Side-chain changes in a nanobody against Galdieria 5-hydroxyisourate hydrolase

The starting design was a 118-residue nanobody that sat with CDR1 and CDR3 along a strand of Galdieria 5-hydroxyisourate hydrolase. All structures and binding effects here were computed, not measured.

Target: MTDTSGLSVHVIDSVCGTAAQGIRVSLYYKENTRDEKYSLMVEDETNADGRVDQLAPDGTLAPGTYKIRFHCLEYFSKQSMTCFYPFCDVVFSVGSYFSHFHIPLILSPFGYTTYKGV

Starting nanobody: EVQLVESGGGLVQPGGSLRLSCAASGYIIRFAALGWYRQAPGKGREFVAAIDRYGSTEYADSVKGRFTISRDNSKNTVYLQMNSLRAEDTAVYYCAARPRRVEDMRYWGQGTQVTVSS

This is the structural model for those sequences.
């Protein structure tokens, strides 16, 4: 039996230097490789550690192209702060060999950094 | 964008049957909890039936034994089979979907009218 990895995210609020609790995160899957249309799979919210540990449940991360939308303007607005980005989209590919995918986001109102984590 | 579109409503005599369908687009229902709600004229929206992503169902007491909710993930569609219809079942019926870890239904259809009358 092949274990299918999940997907996790971790958001750090670089203004405060702390975990970004309560940011809404949407996971999309590209249904057709010929077009640009993404369909929503899952939405969740980061916990007190700034994480969603199982954004994609075990056994559900099929090969293909995915997009994670971090609702950063929504998050900063709750703190009476502006944000240049209405949201931050991170597009990535999942291949045939499954592993756990971890996507960190270091976020400020005017910039962000993301990379493939471990 | 997420769209839920109900169909199958209409006029039916007491004791009759109808099957409602709700087709989703821009949203992959496989991971969602889905439900049917209804609203009679001059009343608030009330729960009718729900089905989770594993197929476990829940019903309002007023419809138990007469209504059956089901899902077909391959067609991205949720159904409500309504049997032994009564005048009190007259309402606009709404399909609803809830992302993982959300306490309330987040996405709603525009509704389909069901009228039970002689």
């Amino acid at each position: 039996m092949t274990d299918t990895s999940g997907l996790s995210v971790h958001v750090i609020d670089s203004v405060c230097g702390t975990a970004a609790q309560g940011i809404r995160v949407s996971l999309y899957y590209k249904e057709n490789t010929r077009d640009e249309k993404y369909s929503l799979m899952v939405e969740d919210e980061t916990n007190a550690d700034g994480r969603v540990d199982q954004l994609a449940p075990d056994g559900t991360l099929a090969p293909g192209t995915y997009k994670i939308r971090f609702h950063c303007l929504e998050y900063f607005s709750k703190q009476s702060m502006t944000c240049f980005y209405p949201f931050c989209d991170v597009v990535f590919s999942v291949g045939s060999y499954f592993s756990h995918f971890h996507i960190p986001l270091i976020l400020s109102p005017f910039g962000y950094t993301t990379y493939k984590g471990v | 964008e997420v769209q839920l579109v109900e169909s199958g409503g209409g006029l039916v005599q007491p004791g009759g049957s109808l099957r409602l369908s709700c087709a989703a687009s821009g949203y992959i229902i496989r991971f969602a909890a889905l439900g049917w709600y209804r609203q009679a004229p001059g009343k608030g929206r009330e729960f009718v039936a729900a089905i989770d992503r594993y197929g476990s169902t829940e019903y309002a007491d007023s419809v138990k034994g007469r209504f059956t909710i089901s899902r077909d993930n391959s067609k991205n569609t949720v159904y409500l089979q309504m049997n032994s219809l009564r005048a009190e079942d007259t309402a606009v019926y709404y399909c609803a979907a809830r992302p993982r870890r959300v306490e309330d239904m987040r996405y709603w259809g525009q509704g389909t009218q069901v009228t039970v009358s002689s």

Numbering runs sequentially along each chain, without an antibody scheme. The binder's Gly26 and Ile28 made backbone hydrogen bonds with target Leu40, which also touched binder Val2, Tyr27 and Tyr107. Further along, CDR3 met the target's acidic Glu43 and Asp44. Each design was compared with the parent sequence, meaning the best one up to that point.

1. The predicted verdict on G26H+Y27P was reduced binding. In CDR1, Gly26 had hydrogen-bonded to the backbone of target Leu40 while Tyr27 rested against that residue. The variant had no reliable placement. Losing glycine's flexibility beside a rigid proline may have disturbed the backbone pairing.

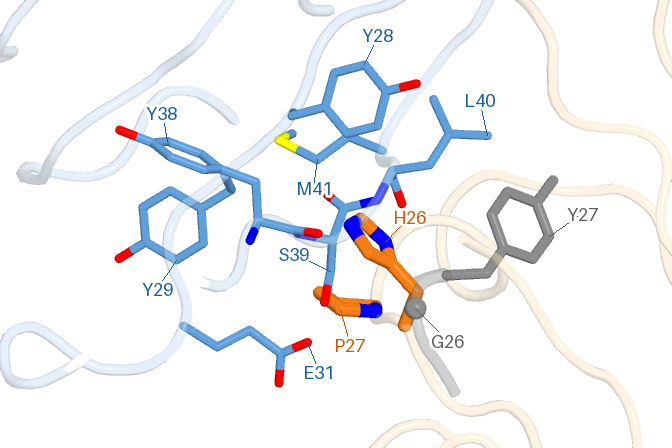
G26H+Y27P overlaid on the parent pose near target Leu40, with old side chains gray, new ones orange and target residues blue. Dashes in these pictures mark polar contacts in a single prediction; a bond that most other predictions lack is treated as absent in the text.

2. After I28S+R100N, the binder showed a large loss in predicted affinity. Ile28 had nestled against target Tyr29, Ser39 and Met41, while Arg100 in CDR3 paired with target Asp44 and hydrogen-bonded to the Gln54 backbone. No dependable pose emerged. Hydrophobic bulk and a positive charge went together, so either loss could have mattered.

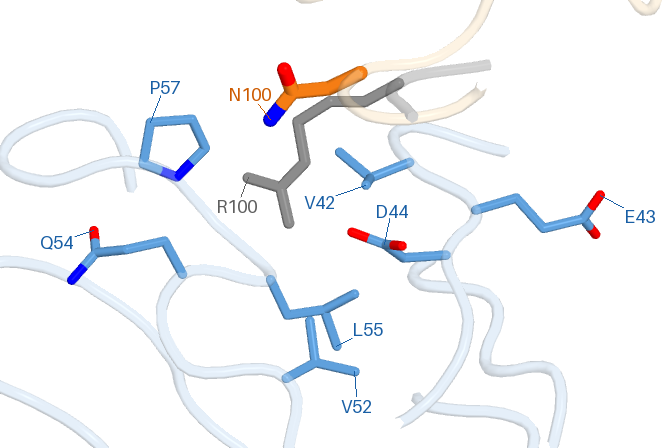
R100N near target Asp44 and Gln54.

3. With P99D+R101F swapped in, the binder ended up much weaker in the model. Pro99 in CDR3 had leaned on target Glu43, while Arg101 had no consistent contact. The new pose was unresolved, but adding an acid and removing a base beside an acidic patch plausibly hurt.

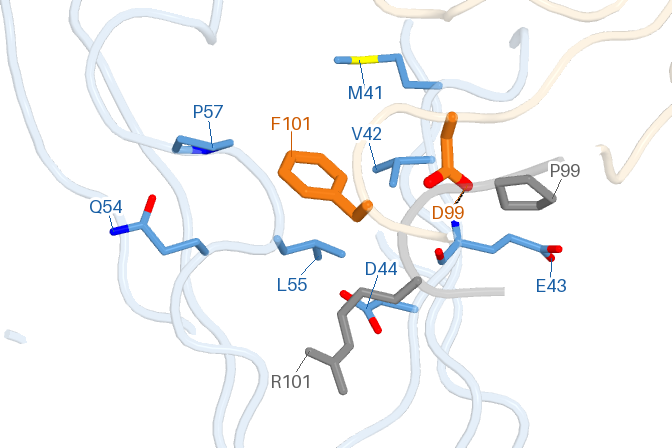
P99D+R101F near target Glu43 and Asp44.

4. Introduced into the parent sequence, R30Q+F31M severely impaired predicted binding. In CDR1, Arg30 had only grazed target Thr60, whereas Phe31 lay against Met41, Val42 and Thr60. The model could not settle on a complex. Flexible methionine may have been a poor substitute for the flat ring, though the arginine's share was unknown.

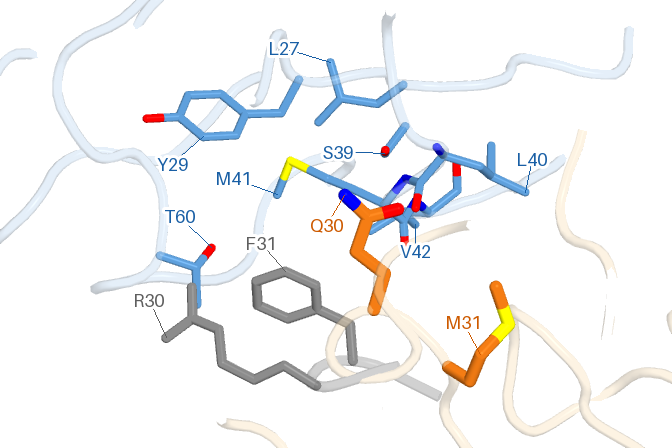
R30Q+F31M overlaid on the parent pose near target Met41, Val42 and Thr60.

5. For Y27H+R106M, the computed verdict was sharply reduced binding. Tyr27 had covered target Leu40, and Arg106 in CDR3 had formed a salt bridge with target Glu43 while lying against the like-charged Arg24. No trustworthy pose remained. Any relief from that repulsion was perhaps outweighed by losing the bridge or shrinking the ring at 27.

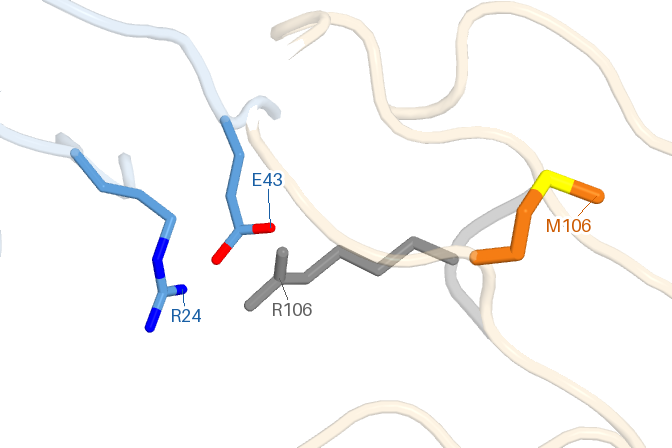
R106M overlaid on the parent pose beside target Arg24 and Glu43.

6. I28F+R106W left predicted affinity far below the parent's. Aromatic rings replaced the isoleucine beside target Tyr29 and Met41 and the arginine paired with target Glu43. The binder's position became uncertain. Phenylalanine may have been too large, and tryptophan could not supply a salt bridge.

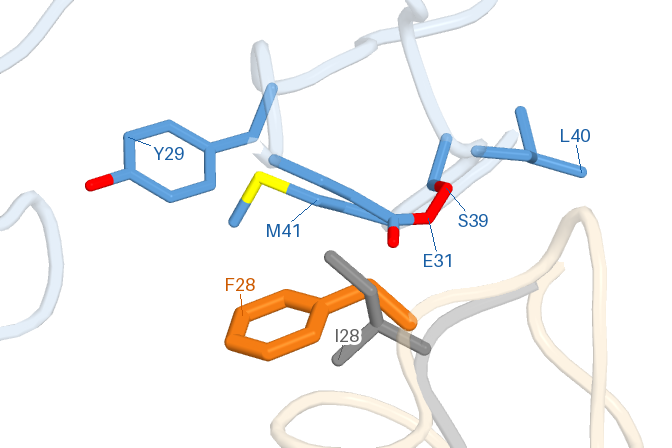
I28F near target Tyr29, Ser39 and Met41.

7. Swapping in R106A+Y107R gave a much weaker predicted binder. Tyr107, at the end of CDR3, had touched target Leu40 and hydrogen-bonded to Glu43, the partner of binder Arg106. No convincing arrangement was found. Moving the positive charge along by one position apparently could not replace the original arginine and ring.

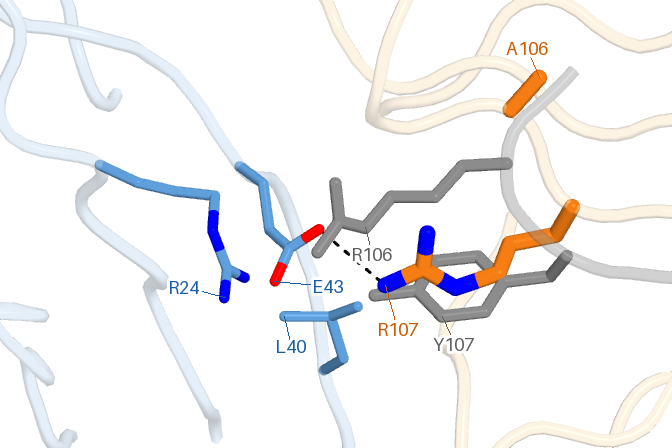
R106A+Y107R near target Arg24, Leu40 and Glu43.

8. I28K+Y107A badly impaired modelled binding. Lysine put a charge where Ile28 had met target Tyr29 and Met41, and alanine removed the ring that reached target Leu40 and Glu43. The pose was undetermined, but both changes probably cost nonpolar contact.

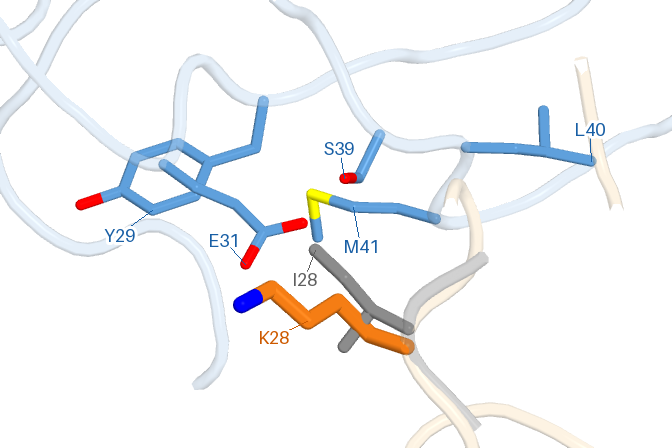
I28K overlaid on the parent pose near target Tyr29 and Met41.

9. The prediction for Y27K+I28V was greatly reduced binding. Both original CDR1 residues had engaged target Leu40, Tyr27 by packing and Ile28 through its backbone. The variant found no clear seat. Valine is only slightly smaller than isoleucine, which made the lost ring a tempting explanation, but neither change was tested alone.

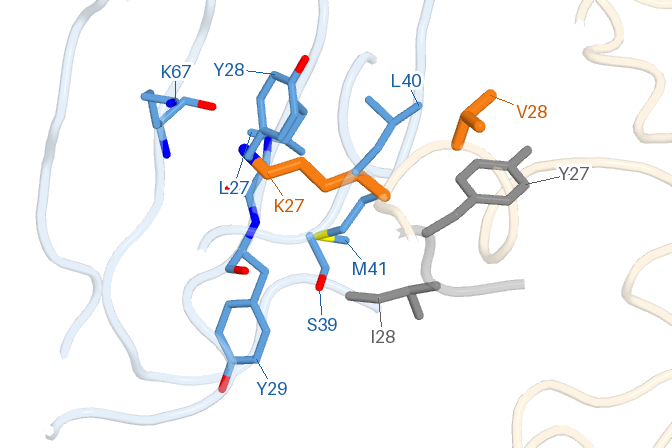
Y27K+I28V overlaid on the parent pose near target Tyr29, Leu40 and Met41.

10. After R30N+Y107H, predicted affinity fell steeply. Arg30 had merely brushed target Thr60, while Tyr107 had spanned target Leu40 and Glu43. With no credible pose to inspect, one possibility was that histidine, though able to hydrogen-bond, was too short to serve both.

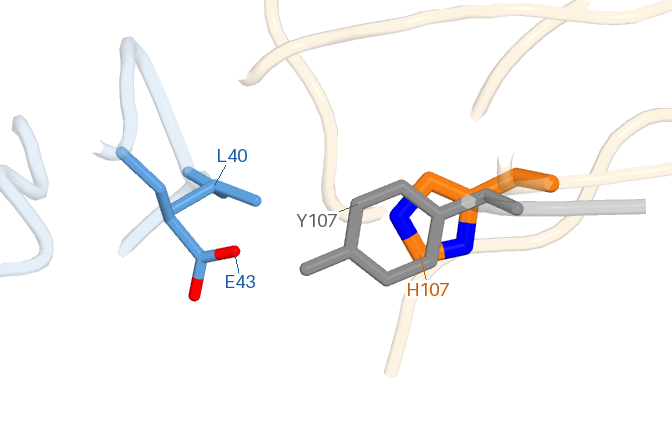
Y107H near target Leu40 and Glu43.

11. With F31H+R53L, the binder came out far weaker in the prediction. Phe31 had covered target Met41 and Val42, and Arg53 in CDR2 had skimmed target Pro57. The complex was poorly defined. A more polar ring may have suited that surface badly, and the lost positive charge may also have counted.

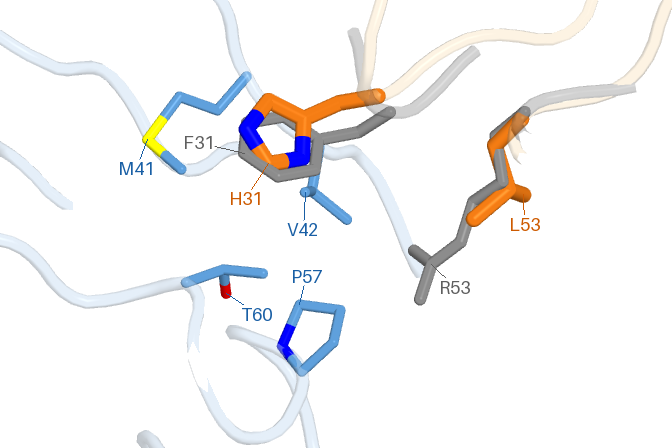
F31H+R53L overlaid on the parent pose near target Met41, Val42 and Pro57.

12. Swapped into the parent sequence, Y54E+P99S boosted predicted binding. Position 54 in CDR2 had no persistent target contact before or after. Where Pro99 had simply rested on target Glu43, Ser99 hydrogen-bonded to its backbone. A small, uncharged donor seemed to suit this spot, although Y54E could have helped indirectly. Both changes were carried forward in the new parent sequence.

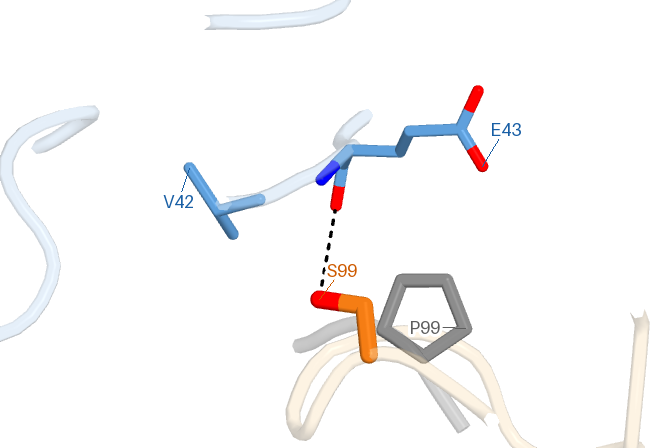
P99S beside target Val42 and Glu43.

13. The computed verdict on Y27K+R101I was heavily reduced binding. In the new parent, Arg101 lay against target Asp44 and formed a salt bridge with it, while Tyr27 still met target Leu40. The variant could not be placed reliably. Isoleucine cannot pair with an acid, and lysine probably covered leucine less well than a ring.

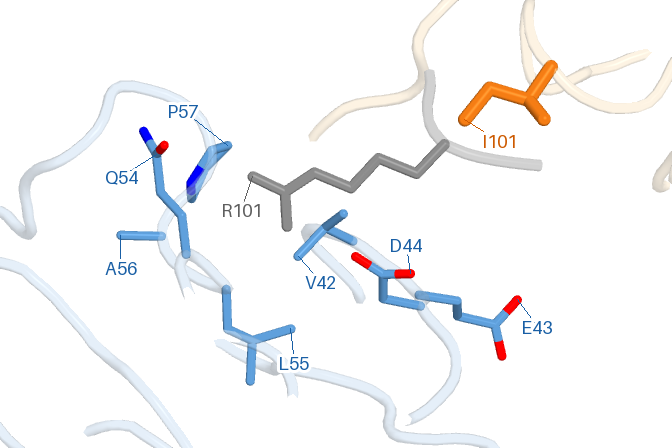
R101I overlaid on the parent pose near target Asp44 and Leu55.

14. Y27N+R53K brought a large drop in expected affinity. Besides Tyr27's contact with target Leu40, this parent had Arg53 bridging to target Asp58 and hydrogen-bonding to the Pro57 backbone. No firm pose resulted. Lysine kept the charge but lacked arginine's reach and forked head, while small, polar asparagine offered leucine little.

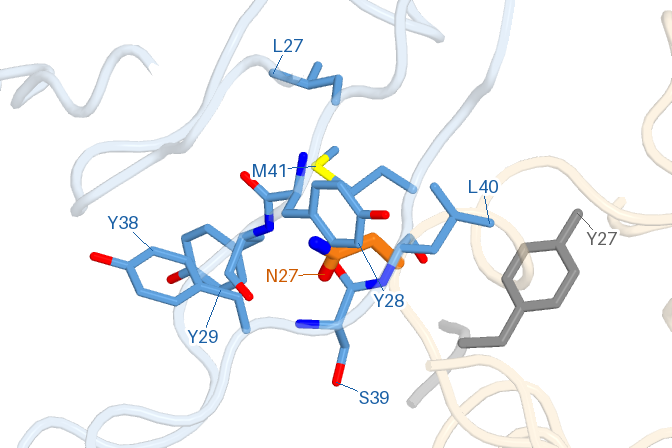
Y27N overlaid on the parent pose near target Leu40.

15. Swapping in F31L+R101Y made a far weaker binder by prediction. Phe31 had been resting on target Met41 and Pro57, with Arg101 paired to target Asp44. The binding mode was left unclear. Leucine kept the hydrophobic character without the ring, and tyrosine gave up the charge, so either could have been responsible.

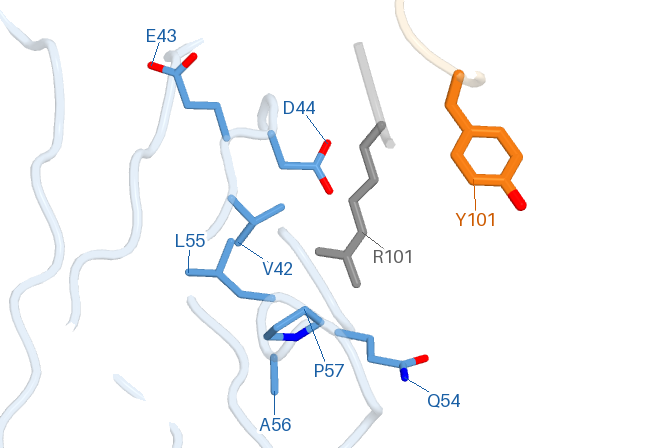
R101Y overlaid on the parent pose near target Asp44 and Gln54.

16. R100Y+V102I greatly boosted predicted binding over the parent sequence. Arg100 by now only brushed target Ala56 and Pro57, and Val102 had no lasting contact. Tyr100 settled against target Val42, while the longer Ile102 reached target Glu43 and Asp44. Both CDR3 changes added packing, which plausibly explained the gain, though their shares could not be separated. Both were kept.

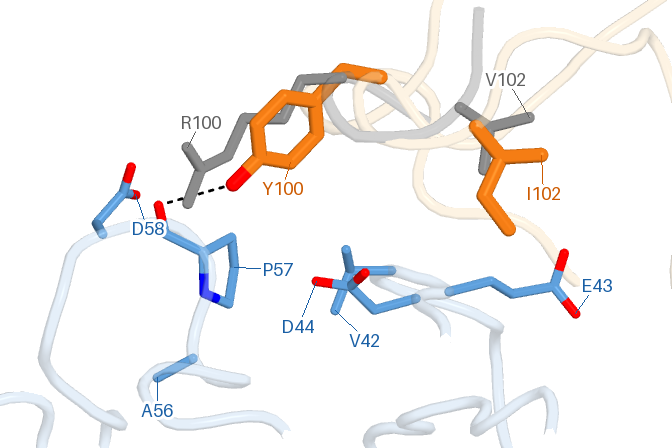
R100Y+V102I near target Val42, Glu43 and Asp44.

Design 16 was the best overall, carrying Y54E+P99S+R100Y+V102I. It had a well-defined modelled interface and was predicted to bind far better than the start.

Final nanobody: EVQLVESGGGLVQPGGSLRLSCAASGYIIRFAALGWYRQAPGKGREFVAAIDREGSTEYADSVKGRFTISRDNSKNTVYLQMNSLRAEDTAVYYCAARSYRIEDMRYWGQGTQVTVSS

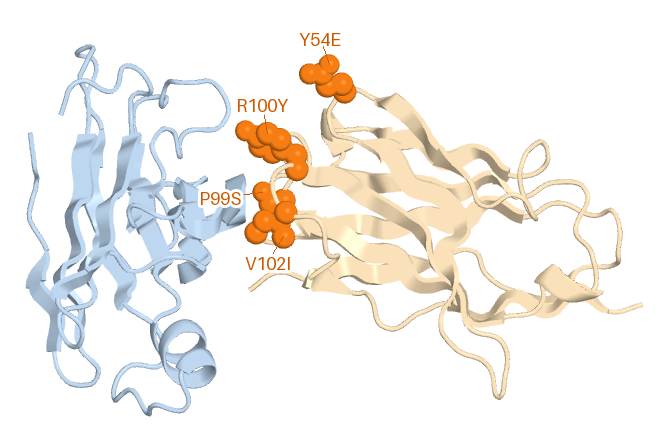
The whole final complex, with the target pale blue, the binder pale orange and side chains that differ from the start as orange spheres.

The predictions favored a binder that followed the target strand from Leu40 to Asp44. At the nonpolar end, that meant Gly26 and Ile28 for backbone pairing with target Leu40, with Ile28 also packing on target Tyr29. It also meant rings: Tyr27 on target Leu40, Phe31 on Met41 and Pro57, and Tyr107 across Leu40 and Glu43.

For the target's acids, the predictions favored arginines. In the final model, binder Arg106 paired with Glu43, Arg30 and Arg53 with Asp58, and Arg101 with Asp44 while also hydrogen-bonding to the backbone from Gln54 to Ala56. Around Arg101, the preferred CDR3 had a small hydrogen-bond donor at 99, an aromatic at 100 for target Val42 and a larger aliphatic at 102.

Designs fared worse when they replaced those rings, altered Ile28, removed those arginines or put an acid at 99, so the predictions argue for avoiding such changes. Every design changed two residues at once, which leaves each single-position preference an inference.